The surface this nanobody covers combines helices and loops on a MIP18 family-like domain-containing protein from Chloroflexota. It is largely nonpolar, with prolines, isoleucines, a methionine and aromatic rings interspersed with glutamates.

Target sequence: MKTQLKERKMDEQKVIQALSQVEHPEIGSTLVDLGMVKDIQVEGDHVSLKLVLPMLGIPPAIRDYMINSLQQAVADQGVKVQVALAEMTPQERQRFFMMEQQNWKG

Starting nanobody: QVQLVESGGGLVQAGDSLRLACAASGITSFIRMMGWFRQAPGKEREYIARILTAGGKTYYADSVKGRYTISRDNAKNTAYLQMNSLKPEDTANYYCAAANFLLSIPFFEESAYWGQGTQVTVSS

Modelled complex:
Amino acid sequence: MKTQLKERKMDEQKVIQALSQVEHPEIGSTLVDLGMVKDIQVEGDHVSLKLVLPMLGIPPAIRDYMINSLQQAVADQGVKVQVALAEMTPQERQRFFMMEQQNWKG
Amino acid sequence: QVQLVESGGGLVQAGDSLRLACAASGITSFIRMMGWFRQAPGKEREYIARILTAGGKTYYADSVKGRYTISRDNAKNTAYLQMNSLKPEDTANYYCAAANFLLSIPFFEESAYWGQGTQVTVSS
């Protein structure tokens, strides 16, 4: 009982940690730190999350790169990522643009 | 939606200078960078220069470094390309580009708003 619950908590924590380390393709920062990944919920062999965009007109190639990076981060754990798209609030967008300017890889 | 209109092209002699302008209109408050590309007949489009709207940092292709200067007037939402010491090989159609994100060149070219171009012809 305790061992099975601890192993489930460890597996969930490993999934969340792996997703939290995924970086933006153009910005030297993680998607979580940029406010682009929120509401990570691990349920069995699935994880759901929100990919939060500064605006919905983000280039498809960059959006797809981020989604693929999130899936690859947990692929070795047998977990599939389900992504819901969302748009940043004005405050979140302002912070995102500040971090982009400071950390953009050039 | 962003619209870009280039101006300032024309016929000049080798060694001359020319200044191009690119005026942005529409929803311009999200523009994070503007830039210039060029395309000579029968050649692929070539990156020239970029400028960031915040802070004004500039970047140049090696082919034009030292001869071209990109600048921006924030109040007019207009980018400029000052071209000095022009050579016949600078003959091309010059395109303005703008993006709502800071992008590396491949992503910028793929996702930019584009102007229709302005022709620069440099005679020897």
């Amino acid at each position: 009982m305790k061992t099975q619950l601890k192993e489930r908590k460890m597996d969930e924590q490993k999934v969340i940690q792996a997703l939290s380390q995924v970086e933006h393709p153009e910005i030297g920062s993680t998607l979580v730190d940029l406010g682009m990944v929120k509401d990570i919920q691990v349920e069995g062999d699935h994880v759901s999350l929100k990919l939060v965009l500064p605006m919905l007109g983000i280039p498809p190639a960059i959006r797809d790169y981020m989604i693929n990076s999130l899936q690859q981060a947990v692929a070795d754990q047998g977990v599939k990522v389900q992504v819901a798209l969302a748009e940043m609030t004005p405050q979140e967008r302002q912070r995102f643009f500040m971090m982009e300017q400071q950390n953009w890889k050039g | 939606q962003v619209q870009l209109v280039e101006s300032g092209g024309g016929l000049v002699q080798a060694g001359d200078s020319l200044r191009l302008a690119c005026a942005a209109s529409g929803i311009t408050s999200f523009i994070r960078m503007m830039g210039w590309f060029r395309q000579a007949p029968g050649k692929e489009r070539e990156y020239i220069a970029r400028i960031l709207t915040a802070g004004g940092k500039t970047y140049y292709a090696d082919s034009v470094k030292g001869r071209y200067t990109i600048s921006r007037d924030n109040a007019k939402n207009t980018a400029y390309l000052q071209m000095n010491s022009l050579k016949p090989e600078d003959t091309a159609n010059y395109y303005c580009a703008a993006a709502n994100f800071l992008l590396s060149i491949p992503f910028f070219e793929e996702s930019a708003y584009w102007g229709q171009g302005t022709q620069v012809t440099v005679s020897s």

Each chain is numbered sequentially, without an antibody scheme. At the start, the binder's CDR1 loop lies near target Met55 and Phe97, CDR2 meets target Trp104, and CDR3 spreads across the site, reaching target Glu26, Pro59 and Ile62. All structures here are modeled, so every effect on binding is a prediction rather than a measurement. Each variant is compared with the parent sequence, the best design up to that point.

## Variant 1

Asn100Arg, Phe101Ile, Leu103Ile and Ser111Arg, all in CDR3, greatly reduce predicted binding. In the parent, binder Phe101 rests against target Pro54, Met55, Ile58, Pro59 and Phe96, with Asn100 at target Met55 and Ser111 at target Pro59. The variant cannot be placed reliably. Losing the ring while adding charges may suit this nonpolar patch poorly.

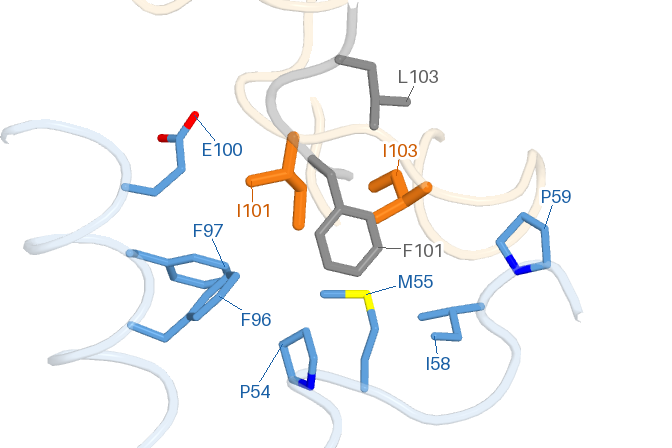
Phe101Ile and Leu103Ile near target Met55, Ile58, Pro59 and Phe96, with old side chains gray, new ones orange and target residues blue. Each close-up shows one of several predicted models, with close polar atoms joined by dashes; only those that persist from model to model count as bonds in the text.

## Variant 2

With Arg32Lys alone in CDR1, predicted binding is greatly improved. The arginine forms a salt bridge with target Glu100 and a hydrogen bond to the backbone of target Phe97. Lysine keeps only the packing against Phe97, while binder Met33 gains contact with target Trp104. The binder may be settling differently, but these contacts do not clearly explain so large a gain. This becomes the parent sequence.

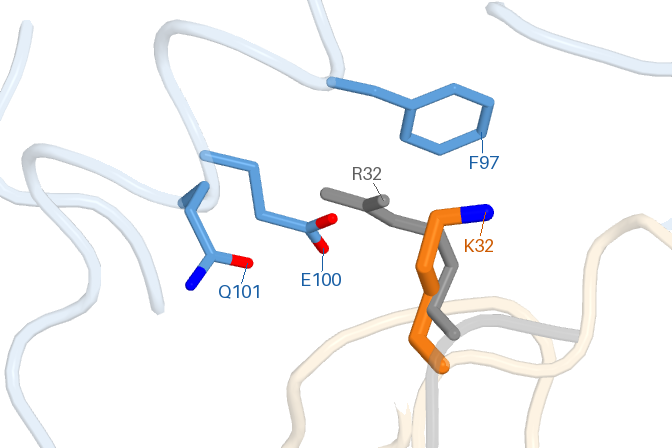
Arg32Lys beside target Phe97, Glu100 and Gln101.

## Variant 3

Phe30Trp in CDR1, Tyr59Phe in CDR2 and Leu102Lys in CDR3 together rank far worse. Binder Leu102 had packed against target Glu100 and Trp104 and hydrogen-bonded to both through its backbone. No dependable model of the new complex emerges, so the charge at 102 cannot be separated from the aromatic swaps as a cause.

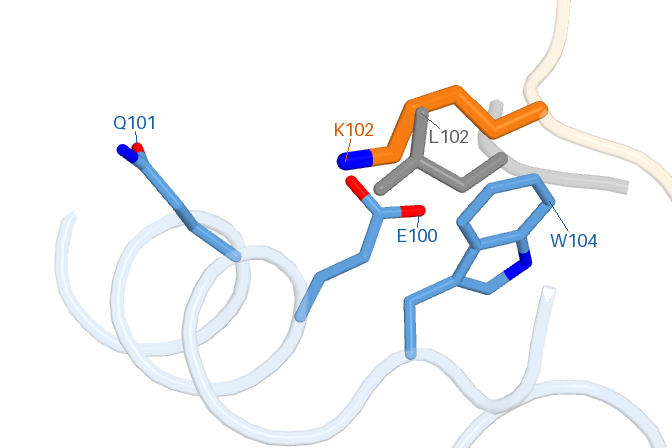
Leu102Lys beside target Glu100, Gln101 and Trp104.

## Variant 4

The calculation strongly disfavors Lys32Arg combined with the CDR3 swaps Leu102Pro and Ser104Lys. Proline lacks the backbone NH that leucine offers, and lysine lacks the hydroxyl with which binder Ser104 bonds to target Glu26. Either could unsettle this loop, though the variant's position is too uncertain to tell.

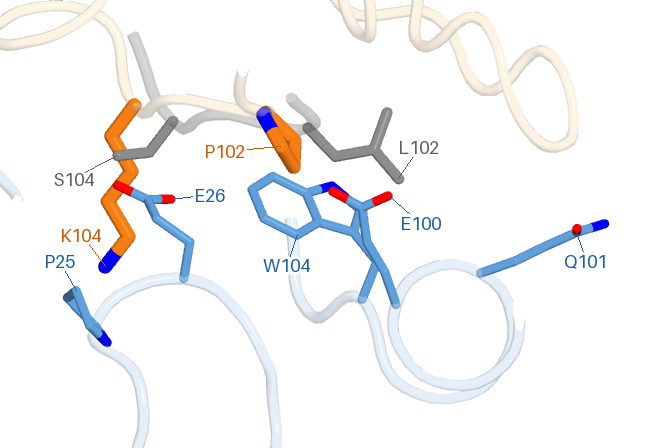
Leu102Pro and Ser104Lys near target Glu26, Glu100 and Trp104.

## Variant 5

Phe30Tyr with Leu102Pro and Ser104Lys also ranks far worse. Tyrosine adds a hydroxyl to a binder ring that lay against target Met55 and Phe97. The new contacts are unresolved, and the CDR3 pair shared with variant 4 is a plausible cause.

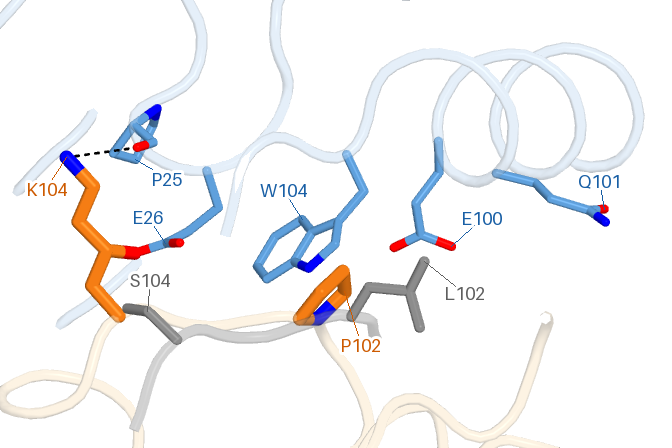
Leu102Pro and Ser104Lys with target Pro25, Glu26, Glu100 and Trp104.

## Variant 6

Lys32Arg, Phe101Leu and Leu103Phe are predicted to be very damaging as a set. Binder Arg32 recovers its bonds to target Phe97 and Glu100, and Phe103 meets target Ile62 as leucine did. The smaller Leu101 keeps target Pro54 and Phe96 but loses Met55, Ile58, Pro59 and Phe97. Both that lost packing and the reversal of variant 2 may contribute.

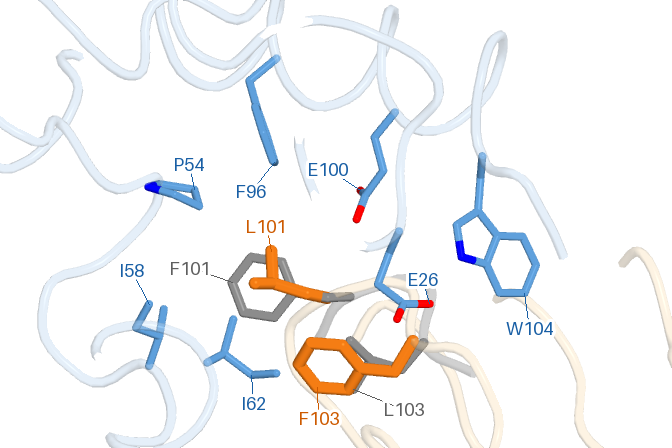
Phe101Leu and Leu103Phe among target Pro54, Ile58, Ile62 and Phe96.

## Variant 7

For Tyr59Phe, Leu102His, Ser104Arg and Phe107Thr, the predicted effect is strongly negative. The parent's Phe107, in CDR3, covers target Pro25, Glu26, Ala61, Ile62 and Tyr65. A small, polar threonine is unlikely to fill that space, although no trustworthy complex is available to show it.

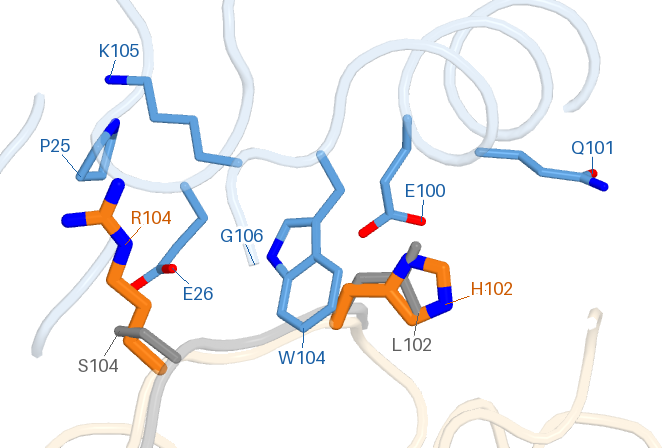
Leu102His and Ser104Arg near target Glu26, Glu100 and Trp104.

## Variant 8

Predicted binding is sharply reduced by Phe30Ser, Lys32Gln, Asn100Phe and Phe107Met. These remove binder rings from the target patches around Met55 and Ile62, and add one at CDR3 position 100, which only grazed target Met55 and Phe97. Lost aromatic packing may matter, but the binder's placement is uncertain.

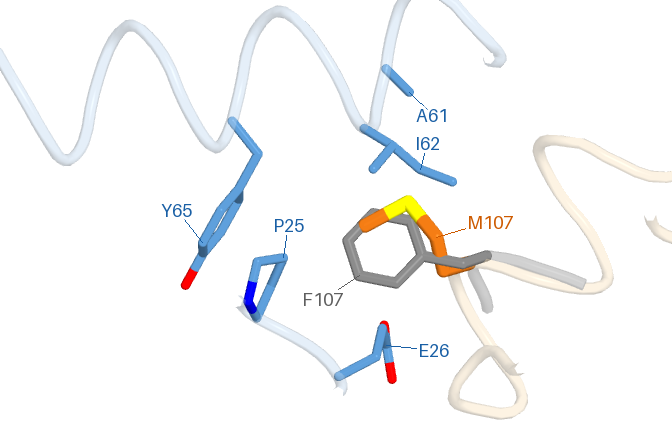
Phe107Met beside target Pro25, Glu26, Ala61, Ile62 and Tyr65.

## Variant 9

Phe101Met on its own ranks worse. The methionine keeps target Ile58 and Pro59 and reaches Ile62, but gives up Pro54, Met55, Phe96 and Phe97. Binder Arg50, in CDR2, gains a hydrogen bond to the backbone of target Gly106. In this parent, the gains apparently do not make up for the broad face of the ring.

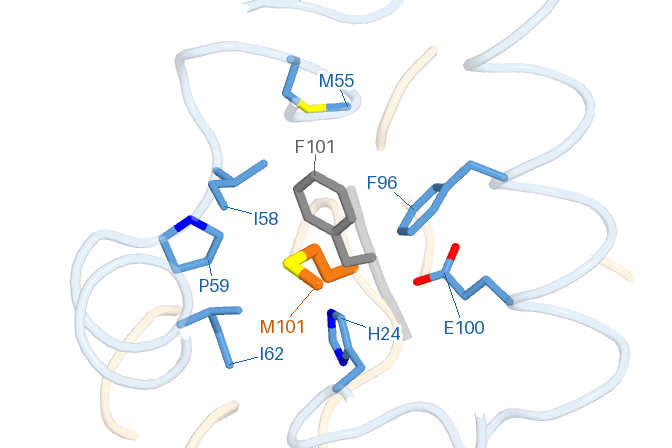
Phe101Met among target Met55, Ile58, Pro59, Ile62 and Phe96.

## Variant 10

Phe30Tyr, Lys32Arg and the CDR2 swap Gly55Asn are heavily disfavored by the calculation. Binder positions 30 and 101 both lose target Phe97, and binder Met33 leaves target Trp104. Arg32 touches target Phe97 without regaining its salt bridge, while Asn55 merely brushes target Gln101. Thinner packing on the target's aromatic residues is a likely reason.

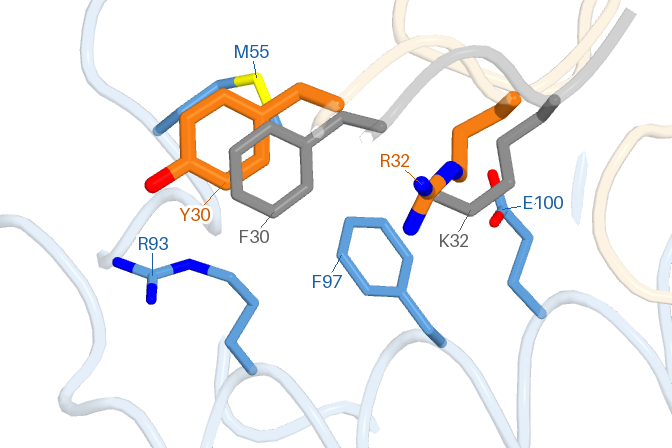
Phe30Tyr and Lys32Arg near target Met55, Arg93, Phe97 and Glu100.

## Variant 11

Tyr59Leu, Leu102Lys, Ser104Met and Ser111Tyr have a large negative predicted effect. They take a ring away from target Trp104, put a charge beside it, remove the hydroxyl bonded to target Glu26 and add bulk at target Pro59. Without a reliable structure, no swap can be singled out.

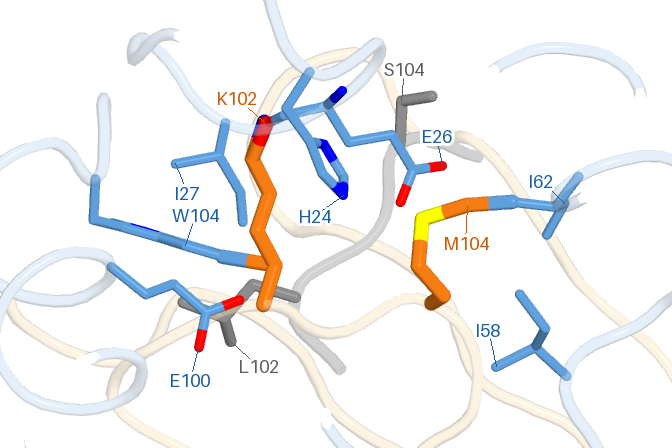
Leu102Lys and Ser104Met near target Glu26, Ile62, Glu100 and Trp104.

## Variant 12

Ser104Lys alone is predicted to be highly damaging. The binder's serine holds target Glu26 through both backbone and side chain. Lysine might seem a natural partner for glutamate, yet the model finds no convincing arrangement. This version of CDR3 may be unable to accommodate the longer side chain.

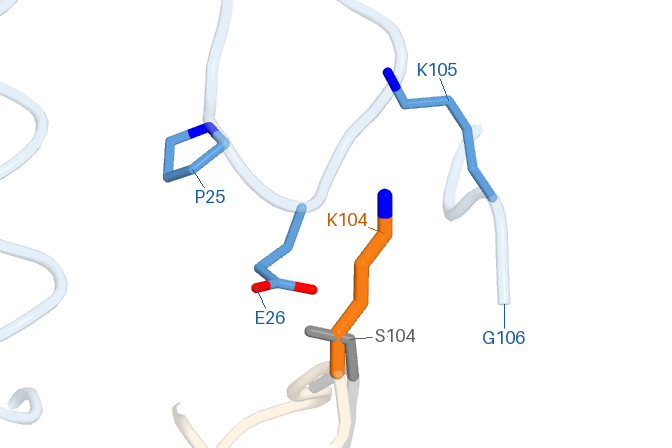
Ser104Lys beside target Pro25, Glu26, Lys105 and Gly106.

## Variant 13

By itself, Leu102Pro ranks far worse. Proline restricts the backbone and cannot donate a hydrogen bond, which could disrupt the way this loop meets target Glu100 and Trp104. That remains an inference, since the resulting complex is poorly defined.

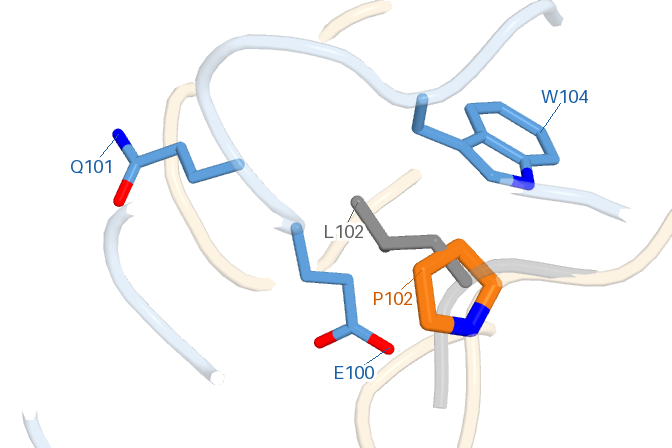
Leu102Pro beside target Glu100, Gln101 and Trp104.

## Variant 14

Arg50Tyr, Asn100Val, Leu103Trp and Ser104Val leave predicted binding much reduced. Binder positions 50 and 100 had only glancing contacts. Tryptophan may crowd target Ile62, and valine cannot reproduce serine's side-chain bond to target Glu26, but the model is too uncertain to confirm either idea.

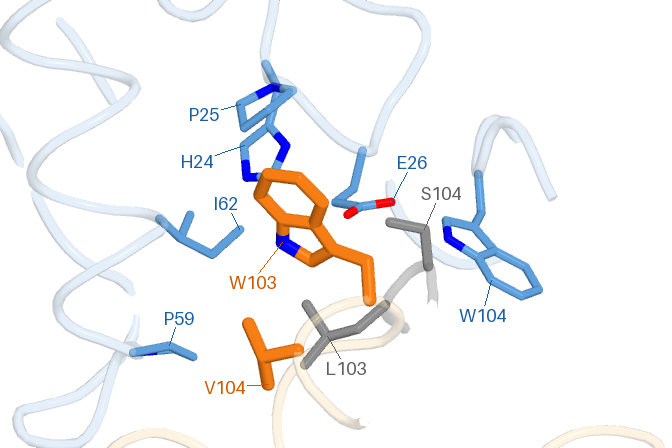
Leu103Trp and Ser104Val, with the variant overlaid on the parent's pose, near target Glu26, Pro59, Ile62 and Trp104.

## Variant 15

Together, Lys32Arg, Phe101Met, Leu102Pro and Ser104Lys improve predicted binding, and all are carried forward. Binder Arg32 forms a salt bridge with target Glu100, and Met101 sits on target Pro59 and Ile62. Pro102 loses the backbone bonds to target Glu100 and Trp104 but still lies against both. Lys104 retains the backbone bond to target Glu26 and packs against it and target Gly106.

Elsewhere, binder Asn100 gains a hydrogen bond to the backbone of target Gly57, Tyr59 reaches target Gly106 and Leu103 meets target Glu26, while Met33 loses target Trp104.

Each of these CDR3 swaps ranks worse alone, and variant 4, which differs only in keeping Phe101, ranks far worse. Methionine therefore makes the difference in this background, perhaps because its flexibility lets the loop adopt a shape that suits Pro102 and Lys104.

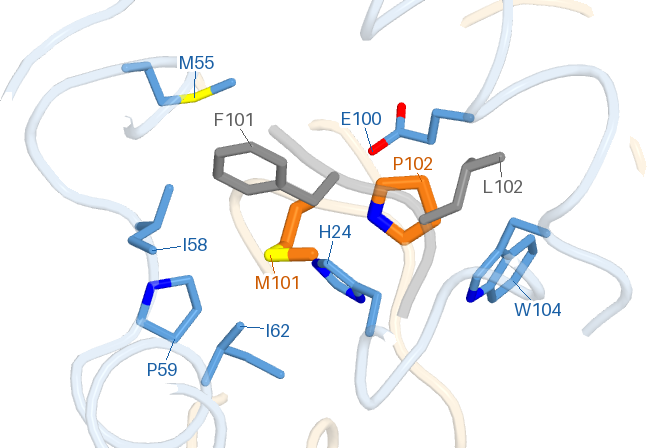
Phe101Met and Leu102Pro among target Pro59, Ile62, Glu100 and Trp104.

## Variant 16

Gly55Asn and Tyr59Phe in CDR2, with Ile105Pro in CDR3, are predicted to be advantageous and enter the parent sequence. Binder Phe59 touches target Trp104 and Gly106 just as tyrosine did, and binder positions 55 and 105 have no lasting target contact before or after. The contacts do not explain the gain, though proline might stiffen CDR3 helpfully.

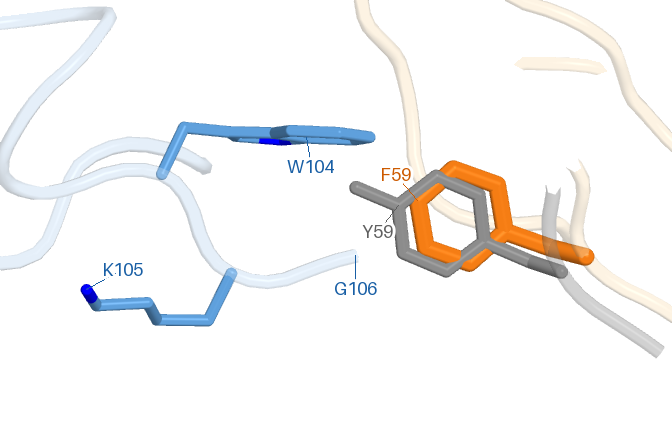
Tyr59Phe beside target Trp104, Lys105 and Gly106.

## Variant 17

The CDR3 swaps Pro102Met, Lys104Gly, Phe107Tyr and Ser111Gly rank far worse. The glycines remove side chains that lay against target Glu26, Gly106 and Pro59 and, along with the loss of proline, probably loosen the loop. No clear binding arrangement is predicted.

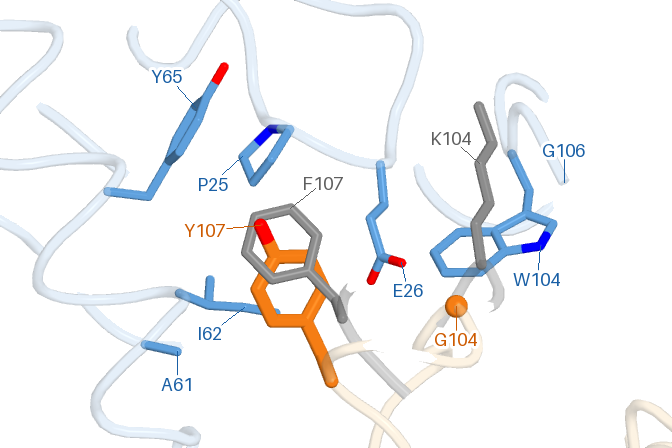
Phe107Tyr and Lys104Gly near target Glu26, Ile62, Tyr65 and Gly106.

## Variant 18

The calculation strongly disfavors Phe59Tyr, Pro102Met, Phe107Tyr and Ser111Gly. The complex is again unresolved, so keeping binder Lys104 is not enough here. Suspicion falls on the swaps shared with variant 17: a lost proline at target Trp104, an added hydroxyl near target Ile62 and Tyr65, and a lost serine at target Pro59.

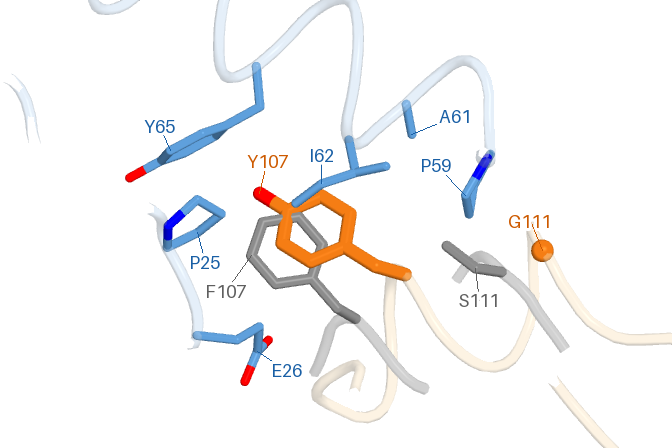
Phe107Tyr and Ser111Gly near target Pro59, Ala61, Ile62 and Tyr65.

## Variant 19

With Arg50Leu and Leu52Ile in CDR2 and Leu103Gln in CDR3, predicted binding is greatly reduced. In the parent, Arg50 bonds to the backbone of target Gly106, Leu52 rests on target Trp104, and Leu103 lies against target Glu26 and Ile62. Leucine cannot make arginine's bond, and glutamine may suit Ile62 poorly, but the new contacts cannot be read reliably.

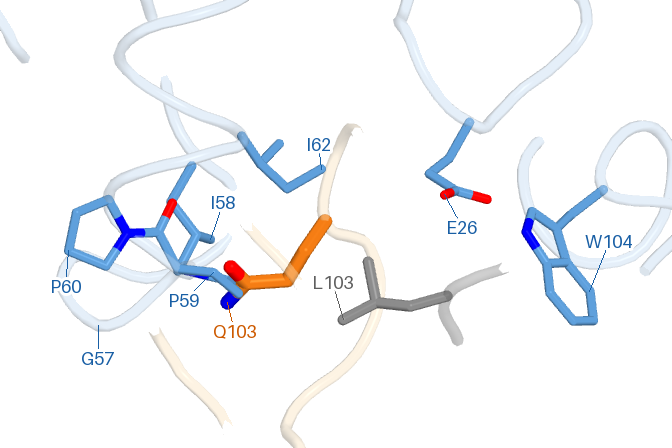
Leu103Gln, with the variant overlaid on the parent's pose, near target Glu26, Pro59 and Ile62.

## The resulting design

Variant 16 is the best overall. It ranks far better than the start, and its interface is predicted with confidence. It carries Gly55Asn, Tyr59Phe, Phe101Met, Leu102Pro, Ser104Lys and Ile105Pro, with position 32 back at arginine.

Final sequence: QVQLVESGGGLVQAGDSLRLACAASGITSFIRMMGWFRQAPGKEREYIARILTANGKTFYADSVKGRYTISRDNAKNTAYLQMNSLKPEDTANYYCAAANMPLKPPFFEESAYWGQGTQVTVSS

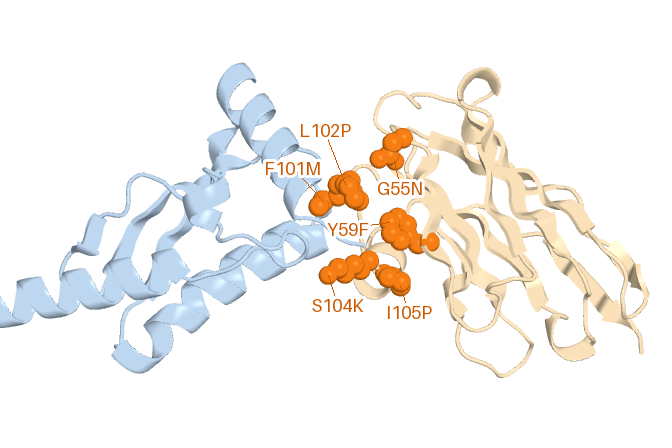
The whole final complex, with the target pale blue, the binder pale orange and side chains that differ from the start as orange spheres.

## What this target wants from a binder

The predictions favor nonpolar CDR3 side chains around target Pro59 and Ile62. Binder Met101, Leu103 and Phe107 supply them, with the ring extending to target Pro25 and Tyr65 and a small Ser111 beside target Pro59. Target Trp104 is likewise covered by the binder's nonpolar Leu52, Phe59 and Pro102.

Polar contacts complete the modeled interface. Binder Arg32 pairs with target Glu100, the backbone of Lys104 bonds to target Glu26, and Arg50 and Asn100 bond to the backbones of target Gly106 and Gly57, respectively. Only binder positions 32, 101, 102 and 104 are tested singly, so preferences elsewhere are less certain.

Those positions are best treated as a set. The calculation favors Lys32 alongside Phe101, Leu102 and Ser104, but ranks Arg32 with Met101, Pro102 and Lys104 higher still. It argues against introducing these CDR3 swaps one at a time, and against combinations that replace Phe107, put glycines in CDR3 or place bulky residues at binder position 111.